# A nanobody against AnvM, substitution by substitution

The nanobody covers a surface of AnvM, the anaerobic and virulence modulator of Pseudomonas aeruginosa, made of a strand and the loops and helices around it. This surface offers exposed backbone, a cluster of leucines and scattered charges. All structures and binding outcomes here are computed, and none has been tested by experiment.

Target sequence: MMFERSPDDPLPLVYACSGCSNVAQLANDLALRLDRARLAEMSCIAGVGGDVPLLVRRARSGRPILALDGCPLHCVKGCLARHEVVPTLHLTLSEHGLKKRYGEDCEAQDAERLFVELERLLTPGGKRRCE

Starting nanobody: QVQLVESGGALVQPGGSLRLSCAASGFTYPIIVSRWYRQAPGKEREWVAAIASSNGRTTYEDSVKGRFTISRDDARNTVYLQMNSLKPEDTAVYYCAAQAPPPVELPGWERTYIHWGQGTQVTVSS

Computed backbone of the complex, before any changes:
Amino acid sequence: MMFERSPDDPLPLVYACSGCSNVAQLANDLALRLDRARLAEMSCIAGVGGDVPLLVRRARSGRPILALDGCPLHCVKGCLARHEVVPTLHLTLSEHGLKKRYGEDCEAQDAERLFVELERLLTPGGKRRCE
Amino acid sequence: QVQLVESGGALVQPGGSLRLSCAASGFTYPIIVSRWYRQAPGKEREWVAAIASSNGRTTYEDSVKGRFTISRDDARNTVYLQMNSLKPEDTAVYYCAAQAPPPVELPGWERTYIHWGQGTQVTVSS
């Protein structure tokens, strides 16, 4: 399991890029779905990038971090790096079967495929023994 | 087997100094970033300082800036936290953390793991 945790551990944090491209919007949608499924806690990347103390403190907490960037500009990773925060898992959507486009959304089957993969990585697995 | 061992915690008077050490062993791949955290009784664990391995850049929590210095000794595979002008509010268990790639890369995703030491107690009291 990429994110080791017990029921008493806080959830991983998830950060998603913000932009108008299909992949940026999908990154945000995935983060929100994970938060609502209680698989991660979505936090505000804009606050981290803007050096907002409460949000920077959360990013620096030592909780595992899923960073979702739409494209190789890596705005999420860059915002975190300002504060020497390194994601435990980083995904760049345009490098995983998606093309960056404006004026349209990602295909629903691609969105669902990525959510299922993330759900699997973040769920304490049934095949896990004592962890 | 990855292991981080903190040492140097002690009882010290306000205004005093202390140096914490974090000895690392068993890492297959180079550490990306090393960090110190602390946790006072009844409070959440908080970040204190970090040092990046690639460029040596350091960052500090605001309340410790100018008083604490994080550093690395690559020959000894050890990270230090020099703590000067200690205050009672610095009382906590101090934890070392190291973030490094896994021994086996999984395709398609960048991954790291955070490894934690067991902690060393620092007490600042008159």

Numbering is sequential along each chain, not by an antibody scheme, and residues are the binder's unless marked as the target's.

At the start, the CDR3 loop pairs its backbone with target Thr88 and His90 and lays Trp109 against the leucines. CDR1 and CDR2 meet the target around Glu84, while the framework covers target Arg60 to Gly62. Each variant is built on the best design so far, and its substitutions carry forward only where stated.

## 1. V33F, A50G, I114E

If V33F, A50G and I114E go ahead, the starting design is predicted to remain by far the better binder. The variant has no reliable pose, so the cause is uncertain. Glu114 puts a charge where isoleucine rested against target Thr88, and Phe33 adds bulk near target Val86. Ala50 had no lasting contact.

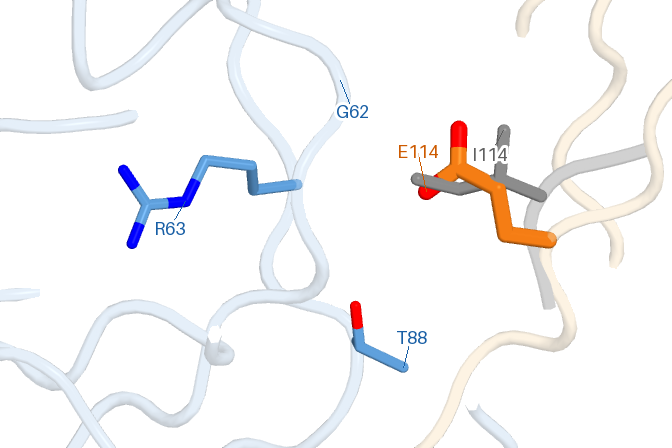
I114E beside target Gly62, Arg63 and Thr88, with the old side chain gray, the new one orange and target residues blue. Throughout, dashed lines are the polar contacts of just the one model drawn; the text goes by what most predictions agree on, which may be fewer bonds.

## 2. A52K, W109Y, T112S

The combination of A52K, W109Y and T112S helps predicted binding, and all three carry forward. Tyr109 keeps most of tryptophan's packing, trades target Leu118 for His96, and adds a hydrogen bond to target Glu117. A ring with a polar tip plausibly suits leucines bordered by an acid, though the gain cannot be assigned to it alone. Ser112 keeps the backbone pairing with target Thr88 but loses a bond to target Pro87. Lys52 only grazes target Glu84.

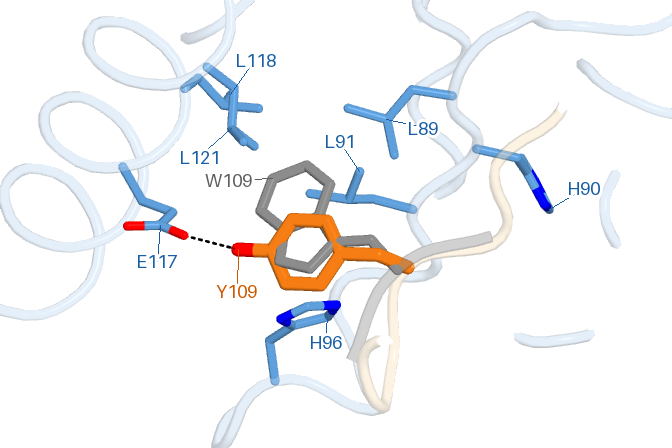
W109Y among target Leu89, Leu91, His96, Glu117 and Leu121.

## 3. R35M, E110I, I114Y

R35M, E110I and I114Y, placed in the best design so far, shift predicted binding very unfavorably. No dependable pose emerges. Isoleucine cannot reproduce Glu110's salt bridge to target Lys77, nor can methionine's side chain donate Arg35's hydrogen bond to the backbone of target Glu84. Either loss could matter, as could the bulkier Tyr114.

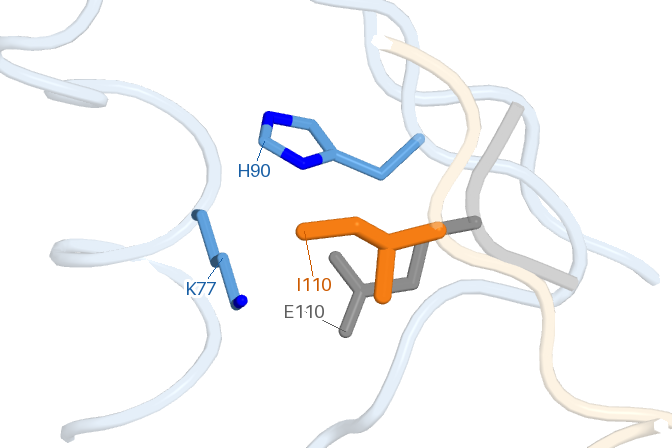
E110I beside target Lys77 and His90.

## 4. S54G, Y113R

Swapping in S54G and Y113R is expected to give a stronger binder, and both are kept. Tyr113 lay against target Met2, whereas Arg113 forms a salt bridge with target Glu4. Nearby, the Pro107 backbone gains a bond to target His96, and Gly108 switches to target Thr92. Position 54 makes no lasting contact either way, so the CDR3 changes are the likelier explanation.

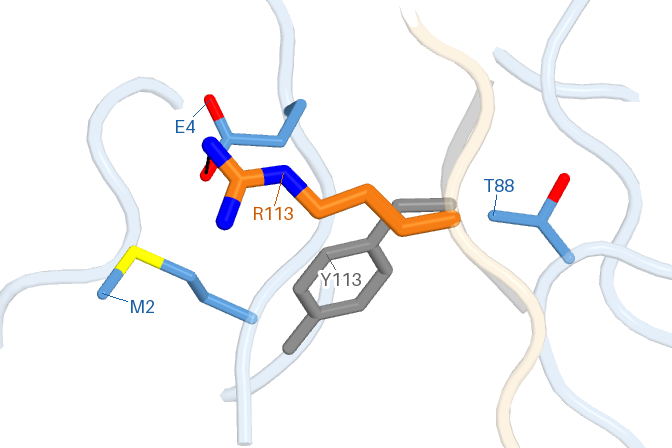
Y113R near target Met2, Glu4 and Thr88.

## 5. K52H, Y109W, E110H

The predicted affinity conferred by K52H, Y109W and E110H falls far below that of the best design so far. The variant cannot be placed with confidence. Histidine is mostly uncharged, making it a poor stand-in for Glu110 opposite target Lys77, or for Lys52, which by now forms a salt bridge with target Glu84.

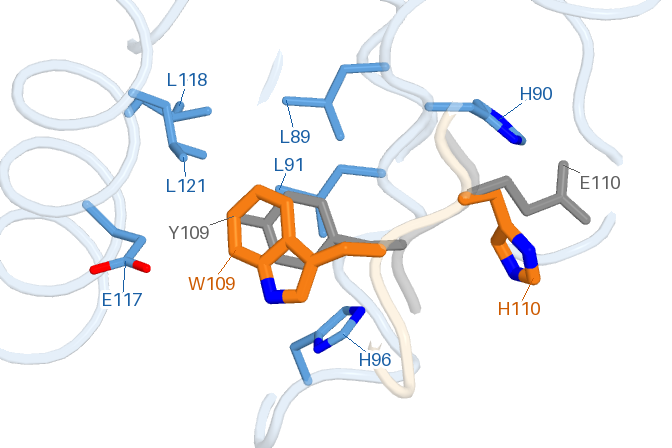
Y109W and E110H with target Leu89, His90, Leu91 and Glu117.

## 6. K52A, Y109R

If K52A and Y109R go ahead, the best design so far keeps a slight predicted edge. Ala52 gives up the salt bridge to target Glu84. Arg109 pairs with target Glu117 and hydrogen-bonds to target His96, but no longer covers target Leu89 and Leu121. The new polar contacts may offset part of the loss.

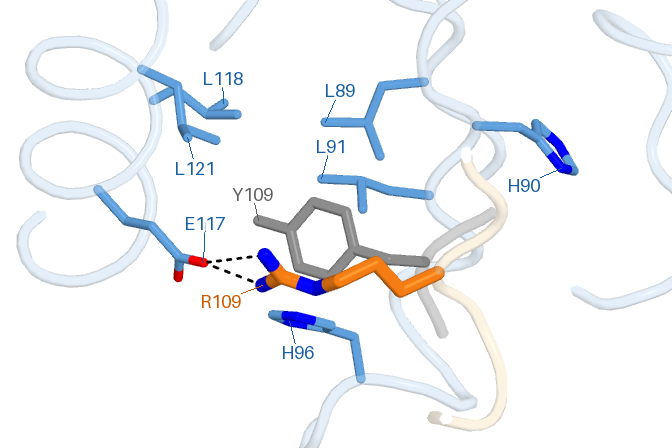
Y109R among target Leu89, Leu91, His96, Glu117 and Leu121.

## 7. R35Y, T59S, G108L

Together, R35Y, T59S and G108L slightly hurt modelled binding. Tyr35 preserves the bond to the backbone of target Glu84, while the smaller Ser59 hardly reaches that residue. Leu108 contacts target His96 but lacks glycine's backbone bonds to target Thr92 and Glu95, perhaps because glycine's flexibility eases that fit.

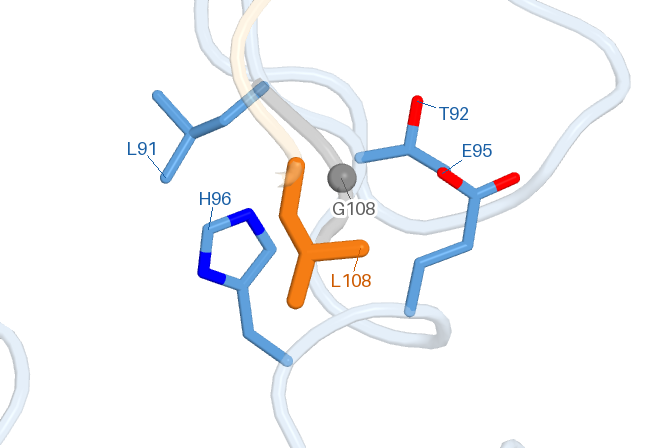
G108L beside target Leu91, Thr92, Glu95 and His96.

## 8. Q99N, E110H

Introducing Q99N and E110H shifts computed binding sharply for the worse, leaving no trustworthy pose. The acid facing target Lys77 is again removed. Asparagine may also be too short to make Gln99's bond to the backbone of target Val86.

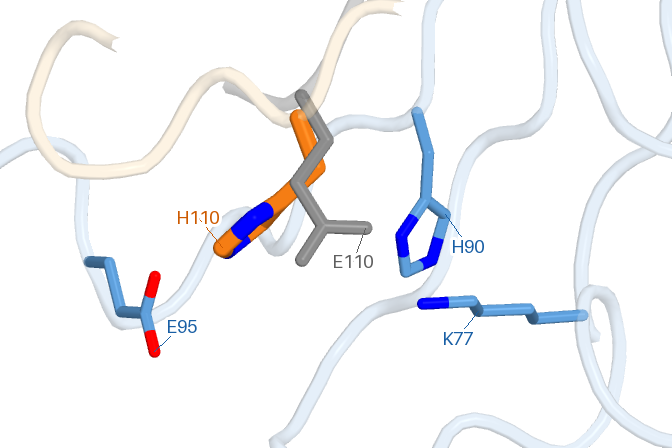
E110H near target Lys77, His90 and Glu95.

## 9. G108Q, E110S

Swapping in G108Q and E110S is predicted to leave a much weaker binder, with an uncertain pose. Serine cannot form the salt bridge to target Lys77, and glutamine may restrict the backbone at 108. Hydrophobic, aromatic and small polar replacements of Glu110 have now all accompanied large losses, suggesting that its charge matters, although none was tested alone.

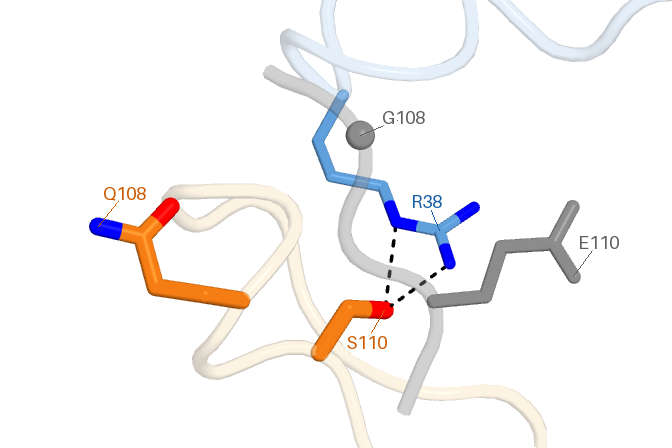
E110S and G108Q with target Arg38, the old binder laid onto the new pose.

## 10. R35L, S112V, R113H

With R35L, S112V and R113H, modelled affinity trails far behind the best design so far. Leu35 loses the bond to target Glu84, and His113 loses the salt bridge to target Glu4. Val112 retains its backbone pairing and adds contact with target Val86, so the two polar losses are the stronger suspects.

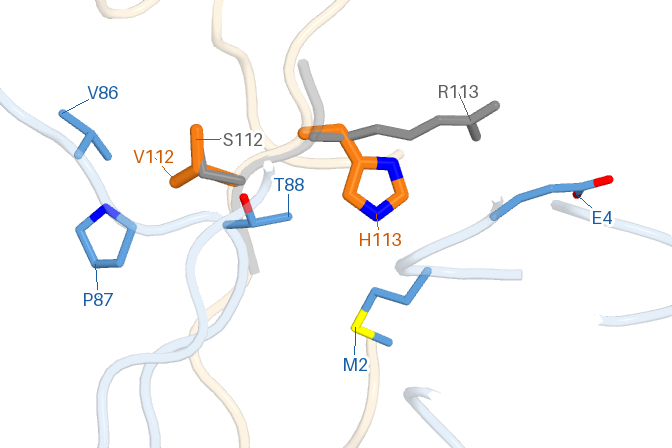
S112V and R113H with target Glu4, Val86, Pro87 and Thr88.

## 11. Y109W, R113Y, I114T

If Y109W, R113Y and I114T go ahead, the best design so far is expected to be much the better binder. Trp109 still covers the leucines but bonds to target His96 instead of Glu117. Tyr113 leaves target Glu4 for Met2, and Thr114 loses an already faint contact. Releasing both target acids at once may explain the drop.

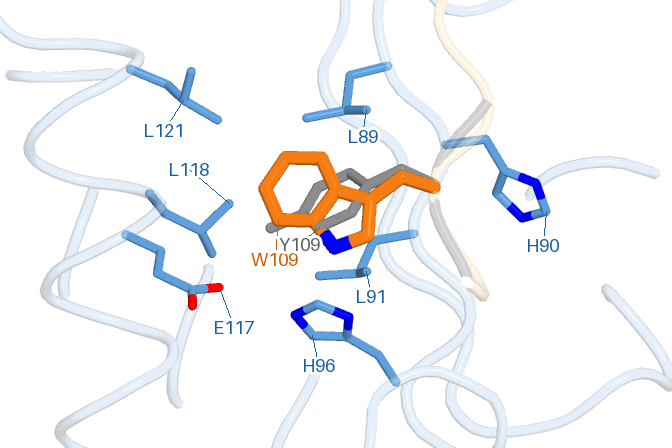
Y109W among target Leu89, Leu91, His96, Glu117 and Leu121.

## 12. Q99N, V104A, Y109F

The Q99N, V104A and Y109F substitutions hurt predicted binding. Lacking a hydroxyl, Phe109 makes no bond to target Glu117 and also loses target His96 and Leu121. Asn99 still touches target Val86 but no longer bonds to its backbone, and Lys52 loses its salt bridge. Position 104 has no steady contact, so the lost polar bonds are a more plausible cause.

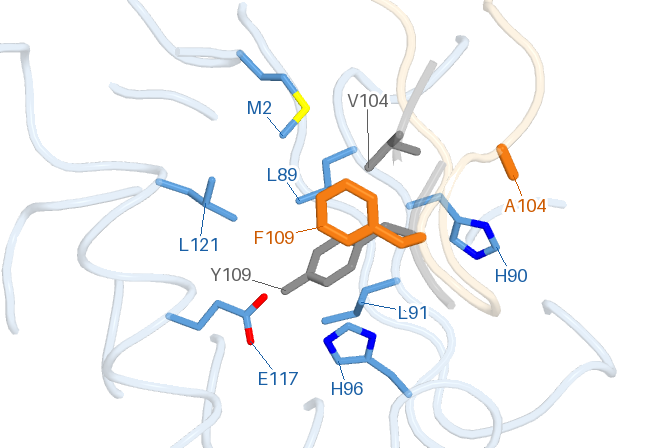
Y109F and V104A with target Met2, Leu89, Leu91 and Glu117.

## 13. Y109R, S112T, R113S

Y109R, S112T and R113S, placed in the best design so far, shift modelled binding strongly downward. Arg109 pairs with target Glu117 but packs less widely, and Thr112 regains the bond to target Pro87. Ser113 loses target Glu4 and finds no other partner. Since Y109R accompanied only a slight loss in variant 6, suspicion falls mainly on Ser113.

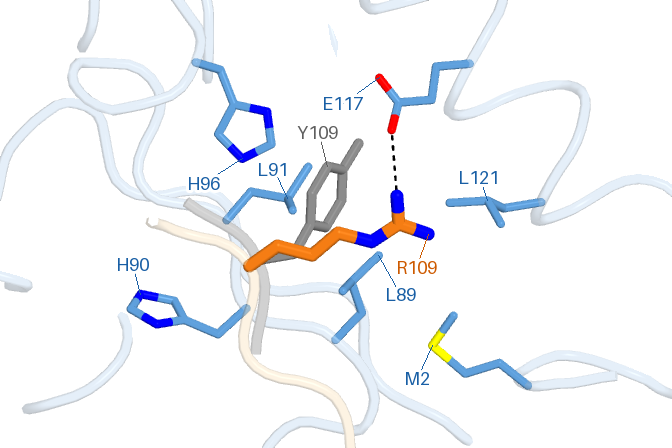
Y109R beside target Leu89, Leu91, His96 and Glu117.

## 14. P102E, E105P, L106K

Swapping in P102E, E105P and L106K gives a slightly stronger predicted binder, and all three carry forward. Leu106 only brushed target Glu117, whereas Lys106 forms a salt bridge with it. Glu102 scarcely reaches target Met2, and Pro105 makes no stable contact, though moving a proline could alter the loop's shape.

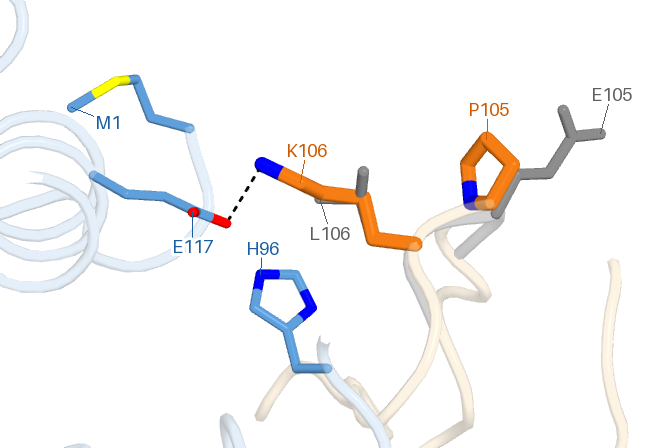
L106K and E105P near target Met1, His96 and Glu117.

## 15. K52A, S112T, R113Y

The computed affinity conferred by K52A, S112T and R113Y roughly equals that of the best design so far. Salt bridges to target Glu84 and Glu4 disappear, as does Tyr109's hydrogen bond. Tyr113 rests on target Met2, and Thr112 bonds as serine did. The contacts do not explain the tie, which cautions against treating these bridges as essential.

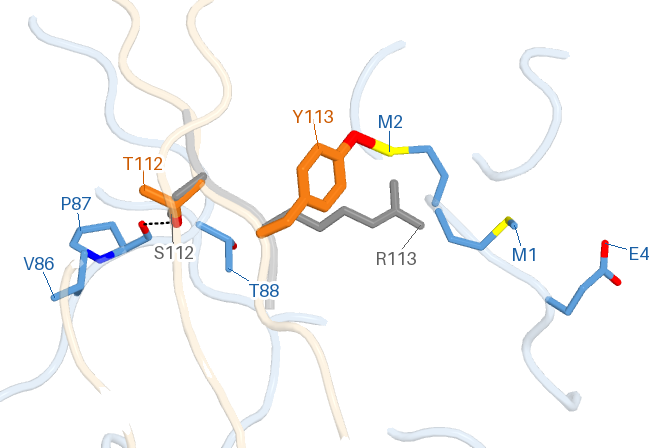
S112T and R113Y with target Met2, Glu4, Pro87 and Thr88.

## 16. E102F, K106H, R113F

If E102F, K106H and R113F go ahead, the best design so far remains the better predicted binder. The salt bridges to target Glu117 and Glu4 are lost, and all three new rings merely skim the target's N-terminus, apparently offering too little packing in return.

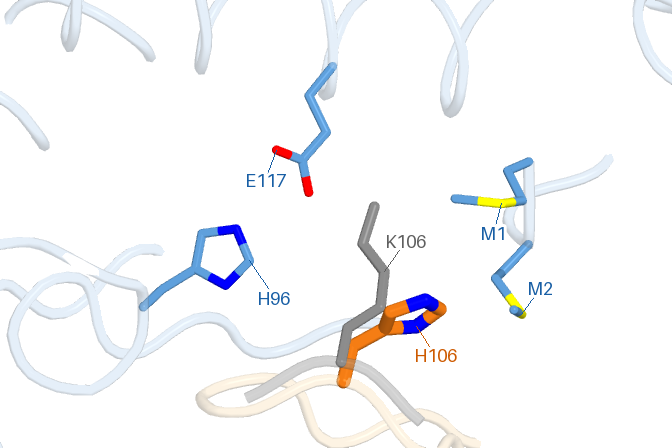
K106H near target Met1, Met2, His96 and Glu117.

## 17. K106L, Y109W, S112T

The combination of K106L, Y109W and S112T is about neutral for predicted binding. Leu106 exchanges its salt bridge for contact with target Met1, while Thr112 keeps serine's bonds. This time Trp109 does hydrogen-bond to target Glu117 and also reaches target Leu66 and Leu118, which may compensate.

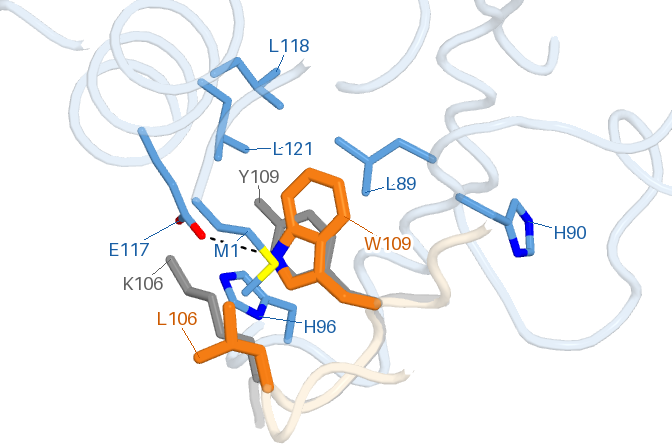
Y109W and K106L with target Met1, Leu89, Glu117 and Leu118.

## 18. G54E, Y109R

G54E and Y109R, placed in the best design so far, leave modelled binding about where it was. Arg109 stays against target Leu89 and Leu91, and its salt bridge to target Glu117 may balance the packing lost on target His96 and Leu121. Glu54 finds no steady partner.

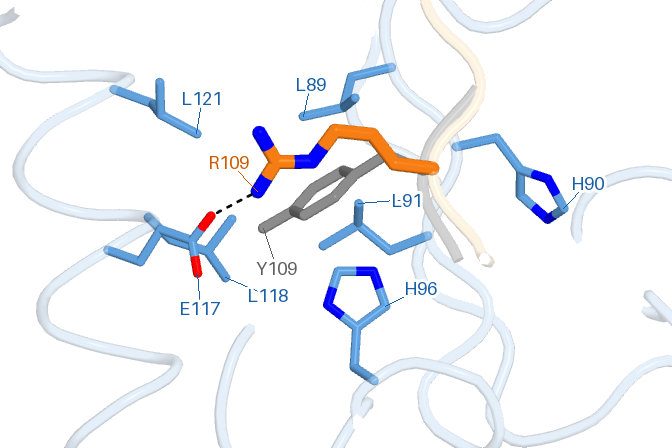
Y109R among target Leu89, Leu91, His96, Glu117 and Leu121.

## What this target wants

The best design overall is variant 14, predicted to bind far better than the start. It carries A52K, S54G, P102E, E105P, L106K, W109Y, T112S and Y113R.

Final sequence: QVQLVESGGALVQPGGSLRLSCAASGFTYPIIVSRWYRQAPGKEREWVAAIKSGNGRTTYEDSVKGRFTISRDDARNTVYLQMNSLKPEDTAVYYCAAQAPEPVPKPGYERSRIHWGQGTQVTVSS

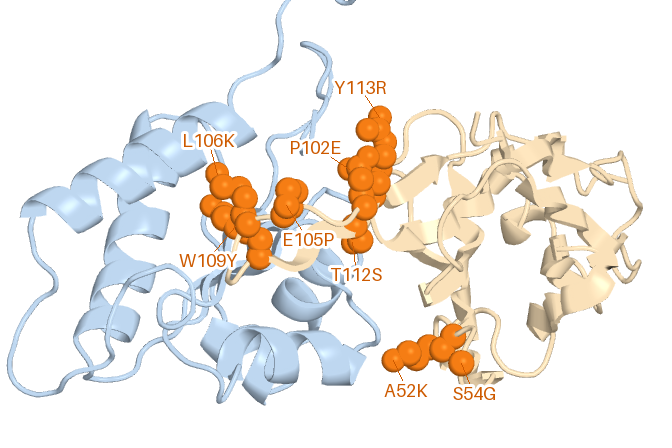
The whole final complex, with the target pale blue, the binder pale orange and side chains that differ from the start as orange spheres.

The predictions favor a CDR3 whose backbone pairs with the target at positions 108, 110 and 112, with glycine at 108, glutamate at 110 facing target Lys77, and serine or threonine at 112. At 109 they favor a large side chain that both covers the leucines and offers a hydrogen-bond donor to target Glu117. Tyrosine does this, and tryptophan or arginine can serve in some settings.

Around this core, the models favor donors that reach the target's backbone from positions 35 and 99, with Tyr37, Trp47 and Trp116 covering target Arg60 to Gly62. Lys52, Lys106 and Arg113 complement target Glu84, Glu117 and Glu4 respectively, although each is replaced in one variant without a predicted cost.

Because substitutions always come in groups, the warnings are inferences. The predictions argue against replacing Glu110, putting methionine or leucine at 35, shortening Gln99, removing the polar tip at 109, or leaving position 113 without a partner on the target.